# Tuning an antibody Fv against the phosphocarrier protein NPr

The target is NPr, a small phosphocarrier protein from Gammaproteobacteria. The site spans a helical face, a neighboring loop and the C-terminal tail.

Target sequence: MHAEDTFLIQNKLGLHARAATVLAQLALQFDAKITLYQDDKEAEGDSVLALMLLESSQGKEVRVVCEGPDADAALTAIGELIAQRFHEQE

Starting Fv: VH: QVQLQESGAGLVKPSETLSLTCGVAGGSVGKGLWSWIRQPPGKGLEWIGEIVLGEIINYNPSLKSRVTISVDTSKSQFSLKLSSVTAADTAVYYCARGDGVTGGLLTMDYWGQGTLVTVSS VL: DIQMTQSPSILSASVGDRVTITCRASQSISSSLAWYQQKPGKAPTLVIYDASNLQSGVPSRFSGTESGTEFTLTISSLQPDDFATYYCQQDSETPRTFGQGTKLEIK

Modelled complex:
Amino acid sequence: MHAEDTFLIQNKLGLHARAATVLAQLALQFDAKITLYQDDKEAEGDSVLALMLLESSQGKEVRVVCEGPDADAALTAIGELIAQRFHEQE
Amino acid sequence: QVQLQESGAGLVKPSETLSLTCGVAGGSVGKGLWSWIRQPPGKGLEWIGEIVLGEIINYNPSLKSRVTISVDTSKSQFSLKLSSVTAADTAVYYCARGDGVTGGLLTMDYWGQGTLVTVSS
Amino acid sequence: DIQMTQSPSILSASVGDRVTITCRASQSISSSLAWYQQKPGKAPTLVIYDASNLQSGVPSRFSGTESGTEFTLTISSLQPDDFATYYCQQDSETPRTFGQGTKLEIK
């Protein structure tokens, strides 16, 4: 299965170490290949190092592509995490 | 369920290296957040460092010059080495894990029983 | 480094009391705060994560709240099993730091 969407990074610190860790741990719960794209960069969704190298910040858009049996569930969960500011207050 | 057990020498001489291993059952050391924390007798908790998803190692700056954390995925173990020890390093040492599923994504929801390491001549 | 300042250092209370333990962060940490309970001779156990979320298996008399950089652990009706030392810990950045602890003694 294939699912993809584009999300706005809403937390103040963007995809810093904590946020990248939270996203990577969430991604590992799904049977899906998760890839994030930003500004001609790409990152595996289950790699903290790769996610941090996107250098995503508040207000940037990230395209999330999920492939596999859990693609729809993974995309939904990641979208919700981003909308909730990676569980950061700001 | 994840179970953690610290092992290693309980007595270490000053200036030598403290070496501990955390054995992991019921989980993969290549996933989650794996930490070493210590507690001197009668005192509070001090975070030593962590390994994140088998990729990133973070150390407490106060210990960074003396500490090494490593993982062996084939043995389901992660290890702590602390060089040049003094009496101030006497503490109960805990290994702990956060799996991102139970509790918060960055919190330690599984702890070993702890092992006392005494630094004495 | 983010310093976590707990108060009080020692709290004496009776069974049935409502008690509060406070932790203040030296800078904004959002909701990135955990509370741990430690009984003598035992490893810490997680009570609250993300400032206000109750860990599975923890009694509902425990709750956490936050206001700015101040975080509060509340036990609404103290039970004998709640005698322990409580630590807050921030997980907003490394090094992860603990408060100095609050020893809760049953009067």
């Amino acid at each position: 299965m294939h699912a993809e969407d584009t999300f706005l990074i809403q937390n103040k610190l963007g995809l810093h170490a904590r946020a990248a860790t939270v996203l990577a741990q969430l991604a590992l719960q799904f049977d899906a290949k998760i890839t994030l794209y930003q500004d001609d960069k790409e990152a595996e969704g289950d790699s903290v190092l790769a996610l941090m190298l996107l250098e995503s910040s508040q207000g940037k858009e990230v395209r999330v592509v999920c492939e596999g049996p859990d693609a729809d569930a993974a995309l939904t969960a990641i979208g919700e995490l981003i909308a909730q500011r990676f569980h950061e207050q700001e | 369920q994840v179970q953690l057990q610290e092992s290693g020498a309980g007595l270490v001489k000053p200036s030598e290296t403290l070496s501990l291993t955390c054995g992991v059952a019921g989980g993969s050391v290549g996933k989650g957040l794996w930490s070493w924390i210590r507690q001197p007798p009668g005192k509070g908790l001090e975070w030593i460092g962590e390994i994140v998803l088998g990729e990133i190692i973070n150390y407490n700056p106060s210990l960074k010059s003396r500490v090494t954390i490593s993982v062996d995925t084939s043995k389901s173990q992660f290890s702590l080495k602390l060089s040049s020890v003094t009496a101030a390093d006497t503490a109960v040492y805990y290994c702990a894990r956060g799996d991102g599923v139970t509790g918060g994504l960055l919190t330690m929801d599984y702890w070993g029983q702890g092992t006392l390491v005494t630094v004495s001549s | 480094d983010i310093q976590m300042t707990q108060s009080p250092s020692i709290l004496s209370a009776s069974v049935g009391d409502r008690v509060t333990i406070t932790c203040r962060a030296s800078q904004s940490i959002s909701s990135s705060l955990a509370w741990y309970q430690q009984k003598p001779g035992k490893a810490p156990t997680l009570v609250i994560y993300d400032a206000s979320n109750l860990q599975s298996g923890v009694p509902s008399r425990f709750s956490g709240t936050e206001s700015g950089t101040e975080f509060t652990l509340t036990i609404s009706s103290l039970q004998p099993d709640d005698f322990a030392t409580y630590y807050c810990q921030q997980d907003s950045e490394t090094p992860r730091t603990f408060g100095q602890g609050t020893k809760l003694e049953i009067k």

Every structure and binding effect described here is computed, and none is measured. Binder residues carry H: or L: for the heavy or light chain, while NPr residues have no prefix. Numbering is sequential along each chain.

At the start, CDR-H2 sits against Ser47, Val48 and Leu49, and CDR-H3 lies along the helix running from Arg18 to Gln29. The light chain meets Arg18 and the tail.

## Around Arg18

The first variant is L:S32N in CDR-L1, where the serine hydrogen-bonds to Arg18. The modelled interface improves, making this the current lead. The asparagine keeps that bond and adds one to the His87 backbone, while the L:Asp91 backbone also engages Arg18. The longer amide probably helps by bridging helix and tail.

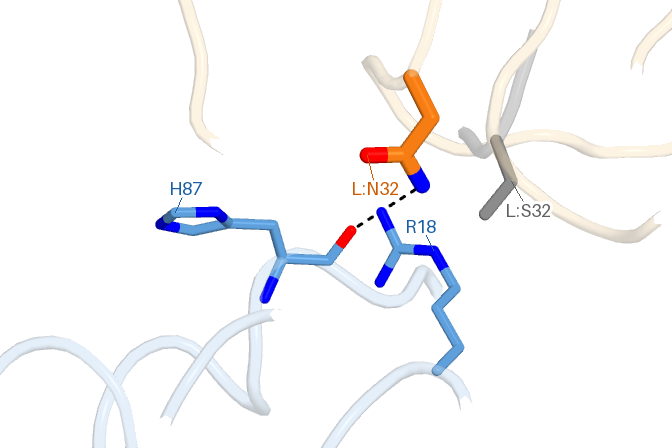
L:S32N beside Arg18 and His87, with the old side chain in gray, the new one in orange and target residues in blue. These views use one predicted model apiece and draw its polar contacts as dashes; the text follows the consensus of the predictions, so the two can differ.

Next, H:V101I comes with L:S92K. The valine only grazes Gln29, and the serine only grazes Arg18. The modelled interaction gets much weaker, and no reliable binding pose emerges. Lysine may be repelled by Arg18, though its effect cannot be separated from the isoleucine's.

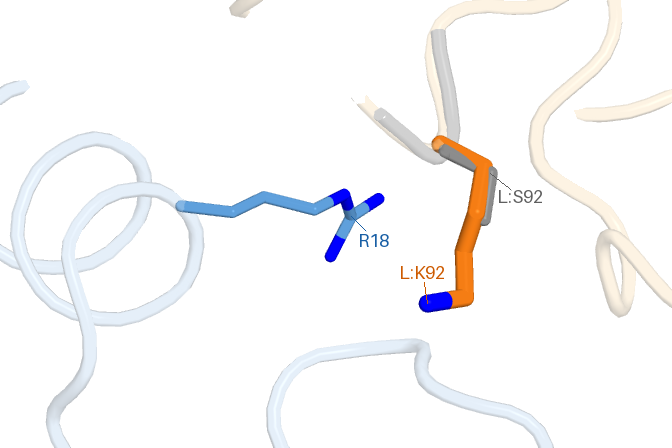
L:S92K near Arg18, with the variant laid onto the earlier design's pose.

## The Gln25 helix and its flanks

H:L105Q changes a CDR-H3 leucine that rests on Val22, Gln25 and Leu26 and bonds to Gln25 through its backbone. The edit is expected to reduce affinity. Glutamine retains only the Val22 contact, and gains elsewhere, at Gln29 and Gln89, do not compensate. A polar amide seems a poor cover for this largely nonpolar patch.

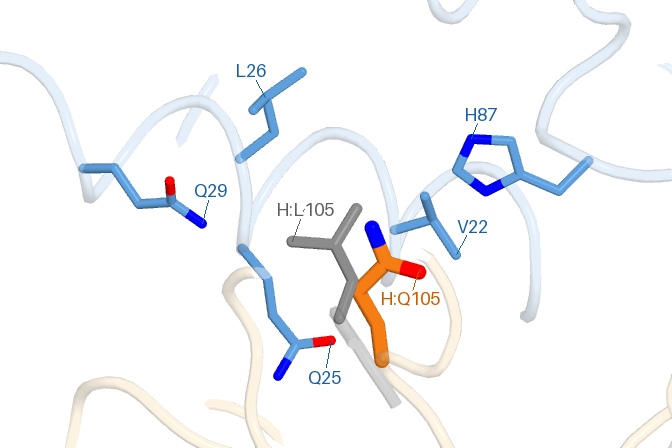
H:L105Q with Val22, Gln25, Leu26 and Gln29.

In CDR-H1, H:G32D replaces a glycine that just brushes Gln25. Here the modelled interface deteriorates sharply, leaving no dependable pose. Glycine fits tight spaces and allows unusual backbone angles, so aspartate might crowd or distort the loop.

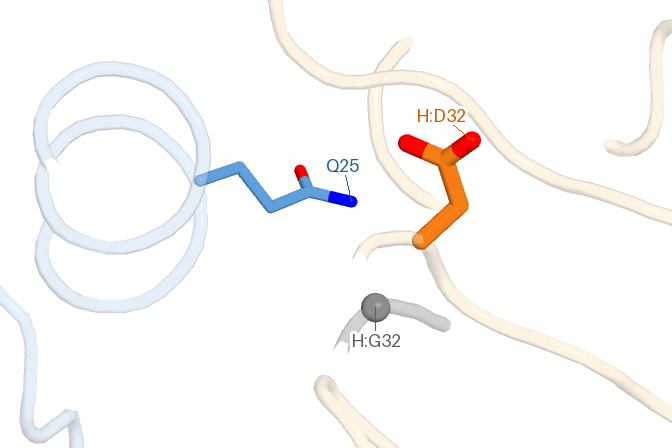
H:G32D next to Gln25.

H:L33Q edits the adjacent leucine, also in marginal contact with Gln25. A large drop in affinity is predicted, and the Fv cannot be placed with confidence. So slight a contact does not explain this, but the leucine may support the surrounding loops.

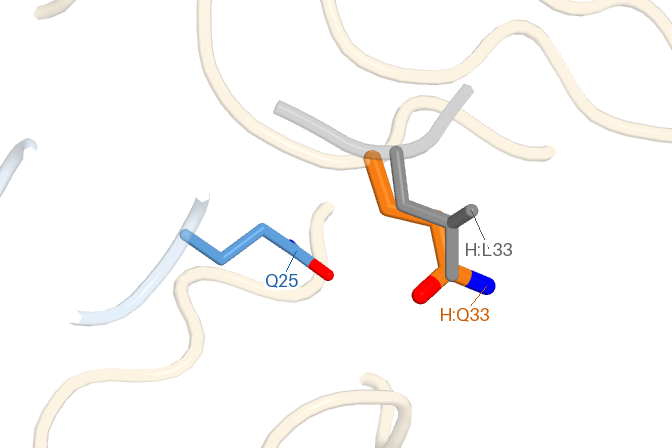
H:L33Q next to Gln25.

H:E55I and L:S30Y alter opposite flanks together. The glutamate hydrogen-bonds to Ser47 and the Val48 backbone and leans on Leu49, while the serine touches Gln89. The modelled interaction becomes far weaker, without a trustworthy pose. Isoleucine cannot make the glutamate's side-chain bonds, although the bulky tyrosine could also be responsible.

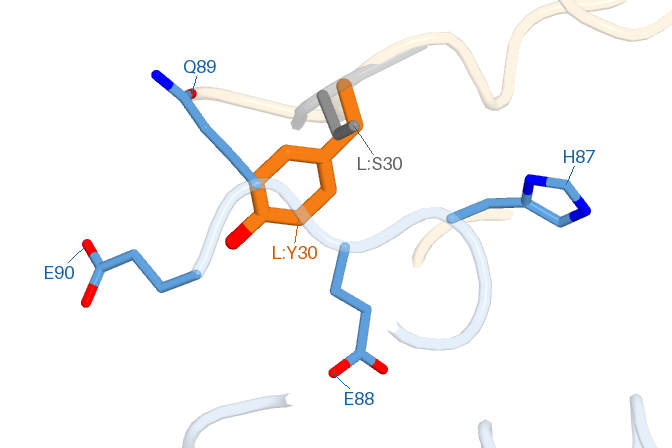
L:S30Y beside His87, Glu88, Gln89 and Glu90.

H:G32L puts a nonpolar side chain on the glycine that skims Gln25. The modelled interface deteriorates. Leucine finds no stable partner, and the backbone bonds from H:Leu105 to Gln25 and from L:Asp91 to Arg18 disappear. Since both a charged and a nonpolar replacement fare worse, glycine's size or flexibility is probably what matters.

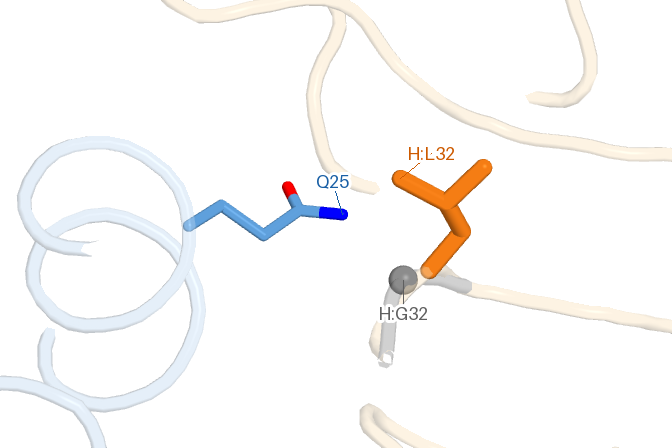
H:G32L near Gln25.

## The C-terminal tail

With the current lead still carrying only L:S32N, L:S30N and L:S92D replace serines that touch Gln89 and graze Arg18, respectively. Predicted affinity is essentially unchanged, and neither edit is kept. L:Asn30 contacts Glu88 and Gln89 and bonds to the latter's backbone, while L:Asp92 hardly engages Arg18. Lost hydrogen bonds, from L:Asn32 to His87 and from the H:Gly98 backbone to Gln25, may cancel the gains.

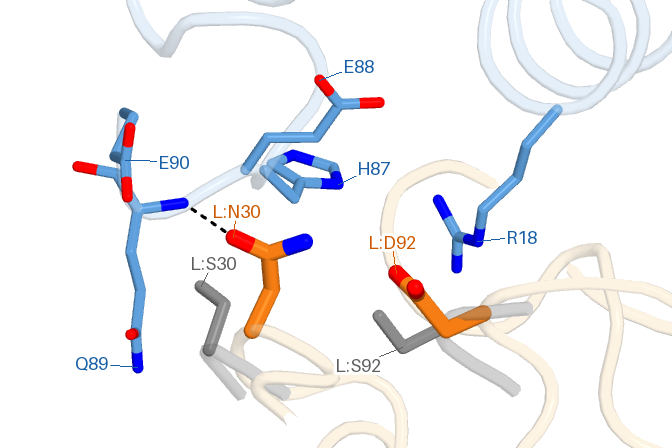
L:S30N and L:S92D with Arg18 and the tail from His87 to Glu90.

Another pair is L:S30L with L:S31Y. The first serine touches Gln89, and the second has no consistent target contact. The modelled interaction gets stronger, so both edits join the current lead. Leucine lies along His87, Glu88 and Gln89, and tyrosine both presses against His87 and hydrogen-bonds to it. Broader coverage of the tail is the likely benefit, though neither edit is tested alone.

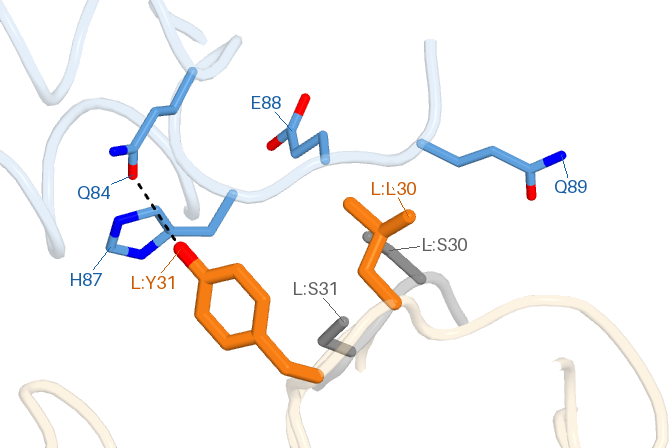
L:S30L and L:S31Y with Gln84, His87, Glu88 and Gln89.

## The central helical face

H:L105D and H:L106P replace neighboring CDR-H3 leucines. In the current lead, H:Leu105 covers Gln25 and Leu26 and keeps its backbone bond to Gln25, while H:Leu106 contacts Arg18 and Val22. The pair is expected to reduce affinity greatly, and no convincing pose is found. Burying a charge is costly and proline restricts the backbone, so either could disrupt this loop.

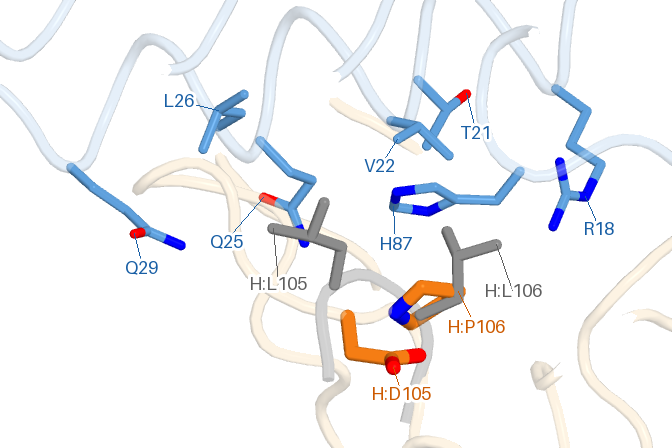
H:L105D and H:L106P laid onto the earlier design's pose, near Arg18, Val22, Gln25 and Leu26.

H:L106I alone swaps the leucine on Arg18 and Val22 for its isomer. The modelled interface deteriorates severely, and the pose becomes uncertain. Isoleucine is similarly hydrophobic but branches closer to the backbone, which suggests that this position depends on shape.

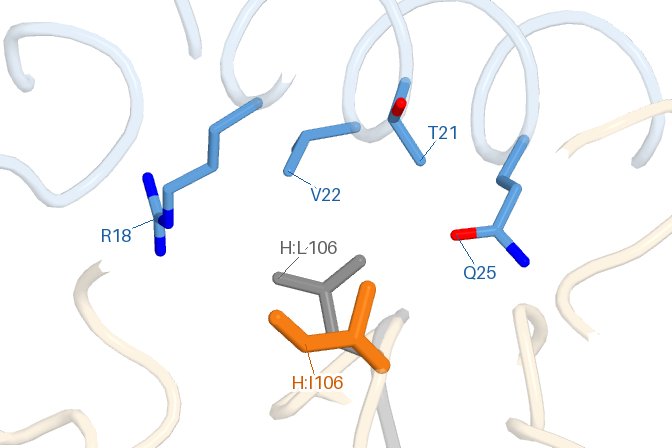
H:L106I with Arg18, Thr21, Val22 and Gln25.

H:L33V and L:N32Q shorten the leucine bordering Gln25 and lengthen the asparagine bonded to Arg18 and the His87 backbone. Predicted binding is much weaker, with no well-defined complex. An extra methylene could misplace the bridging amide, or valine could leave a gap among the heavy-chain loops.

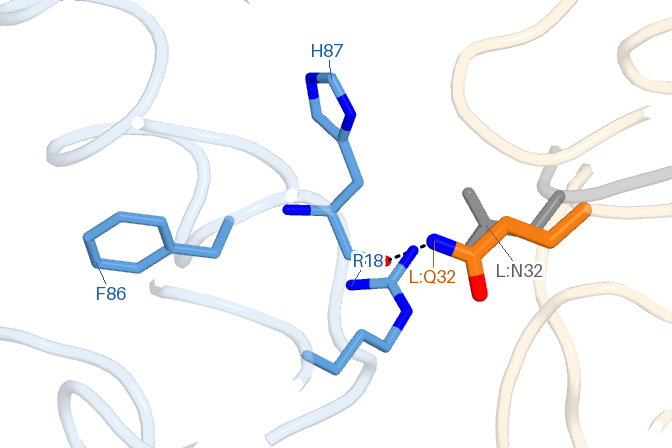
L:N32Q with Arg18, Phe86 and His87.

H:G98S adds a small side chain to a CDR-H3 glycine whose backbone bonds to Gln25. The modelled interaction stays about the same, and the current lead keeps glycine. Serine makes only glancing contact with Gln25, so the position appears to tolerate a side chain without profiting from this one.

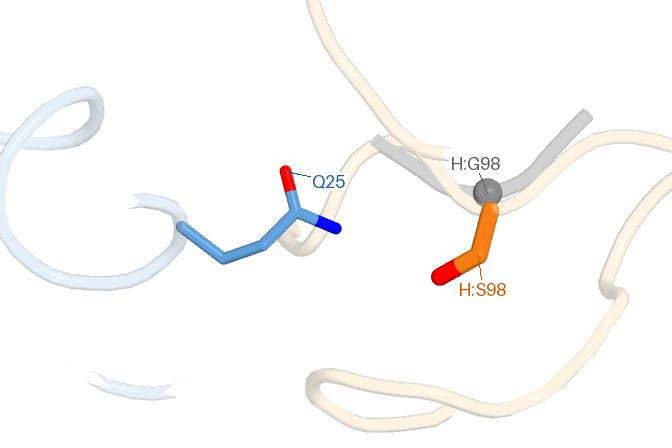
H:G98S beside Gln25.

## The Ser47 to Leu49 patch, with helix and tail

H:E55Q is paired with L:Y31L. The glutamate lies across Ser47, Val48 and Leu49, bonding to Ser47 and the Val48 backbone, while the tyrosine holds His87. This variant is expected to reduce affinity substantially. Glutamine keeps the Val48 backbone bond and still touches Ser47, but loses the Ser47 bond and the other packing. L:Leu31 makes no lasting contact. Both flanks loosen, so both edits may contribute.

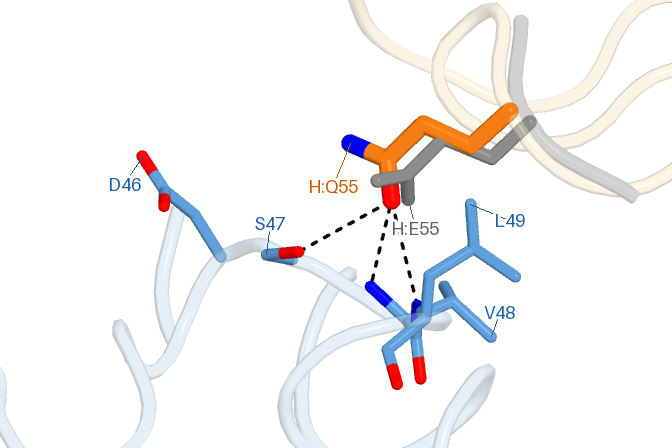
H:E55Q with Asp46, Ser47, Val48 and Leu49.

H:L105H and L:Y31D replace the leucine on Gln25 and Leu26 and the tyrosine on His87. The modelled interaction weakens greatly, and no credible pose remains. Neither edit is isolated, but the result fits the earlier losses with polar replacements for H:Leu105 and with removal of the L:Tyr31 ring.

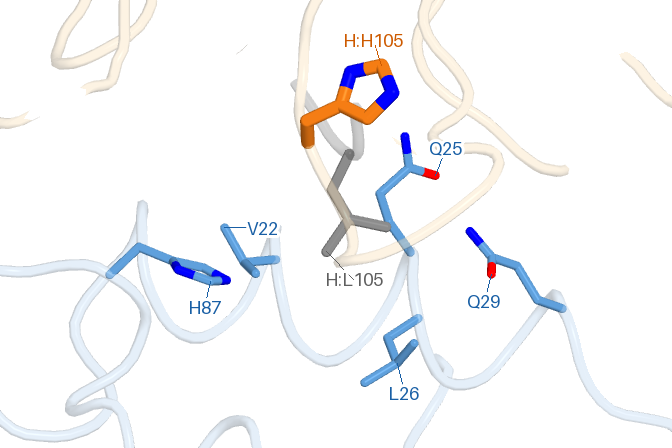
H:L105H with Val22, Gln25, Leu26 and Gln29.

H:I56L comes with H:G98N. The isoleucine sits against Val48, Leu49 and Met52, and the glycine's backbone bonds to Gln25. Together they are expected to enhance affinity, and both enter the current lead. Leucine trades Met52 for Ala17, asparagine hydrogen-bonds to Gln25, and H:Glu55 gains a bond to the Leu49 backbone. A better-seated CDR-H2, an amide that reaches farther than serine, or both could explain the gain.

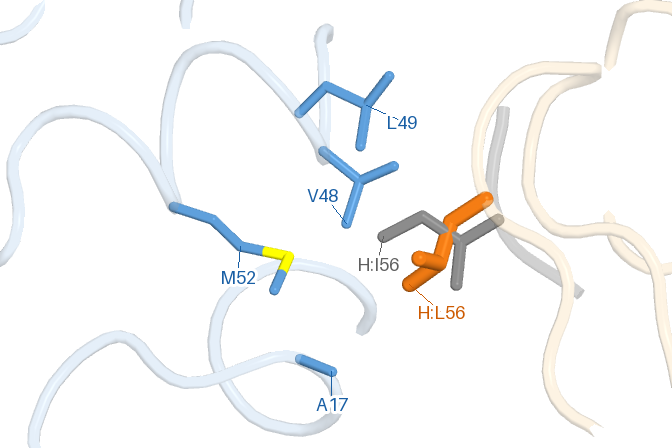
H:I56L with Ala17, Val48, Leu49 and Met52.

H:L56Q and L:S92D change the leucine on Ala17, Val48 and Leu49 and a serine whose backbone now bonds to Arg18. The modelled interface deteriorates markedly. Glutamine touches only Val48, and H:Glu55 loses its Leu49 bond, whereas aspartate preserves the backbone bond to Arg18. The contacts point toward lost hydrophobic packing, although the aspartate cannot be ruled out.

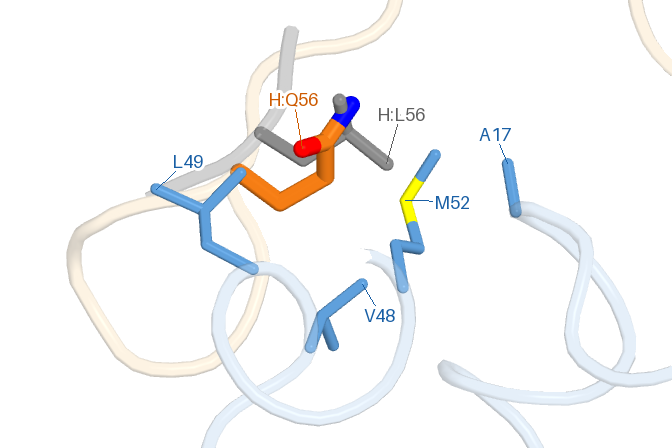
H:L56Q with Ala17, Val48, Leu49 and Met52.

## The whole interface

The best design of the series carries L:S30L, L:S31Y, L:S32N, H:I56L and H:G98N. Its modelled interaction is far stronger than that of the starting Fv, and its interface is predicted with confidence.

Final Fv: VH: QVQLQESGAGLVKPSETLSLTCGVAGGSVGKGLWSWIRQPPGKGLEWIGEIVLGELINYNPSLKSRVTISVDTSKSQFSLKLSSVTAADTAVYYCARNDGVTGGLLTMDYWGQGTLVTVSS VL: DIQMTQSPSILSASVGDRVTITCRASQSILYNLAWYQQKPGKAPTLVIYDASNLQSGVPSRFSGTESGTEFTLTISSLQPDDFATYYCQQDSETPRTFGQGTKLEIK

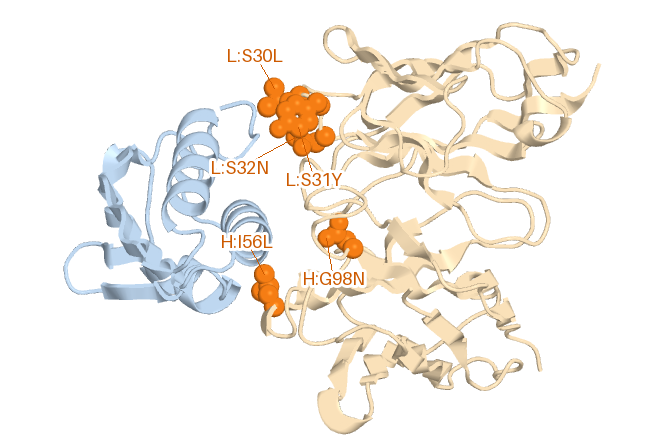
The final complex, with NPr in pale blue, the Fv in pale orange and side chains that differ from the start as orange spheres.

On NPr's central helix, the predictions favor H:Leu105 and H:Leu106 over Val22, Gln25 and Leu26, with H:Asn98 offering Gln25 a hydrogen bond and H:Gly32 and H:Leu33 left intact. At the Ser47 to Leu49 patch, they favor the hydrogen-bonding carboxylate of H:Glu55 beside nonpolar H:Leu56. Along the tail, they prefer the broad surfaces of L:Leu30 and L:Tyr31, with the short amide of L:Asn32 linking His87 to Arg18.

They argue against polar or charged replacements for the heavy-chain leucines, added bulk at H:Gly32 and, more tentatively, positive charge near Arg18. Even conservative swaps deserve caution, since isoleucine in place of H:Leu106 is enough to undo the predicted fit.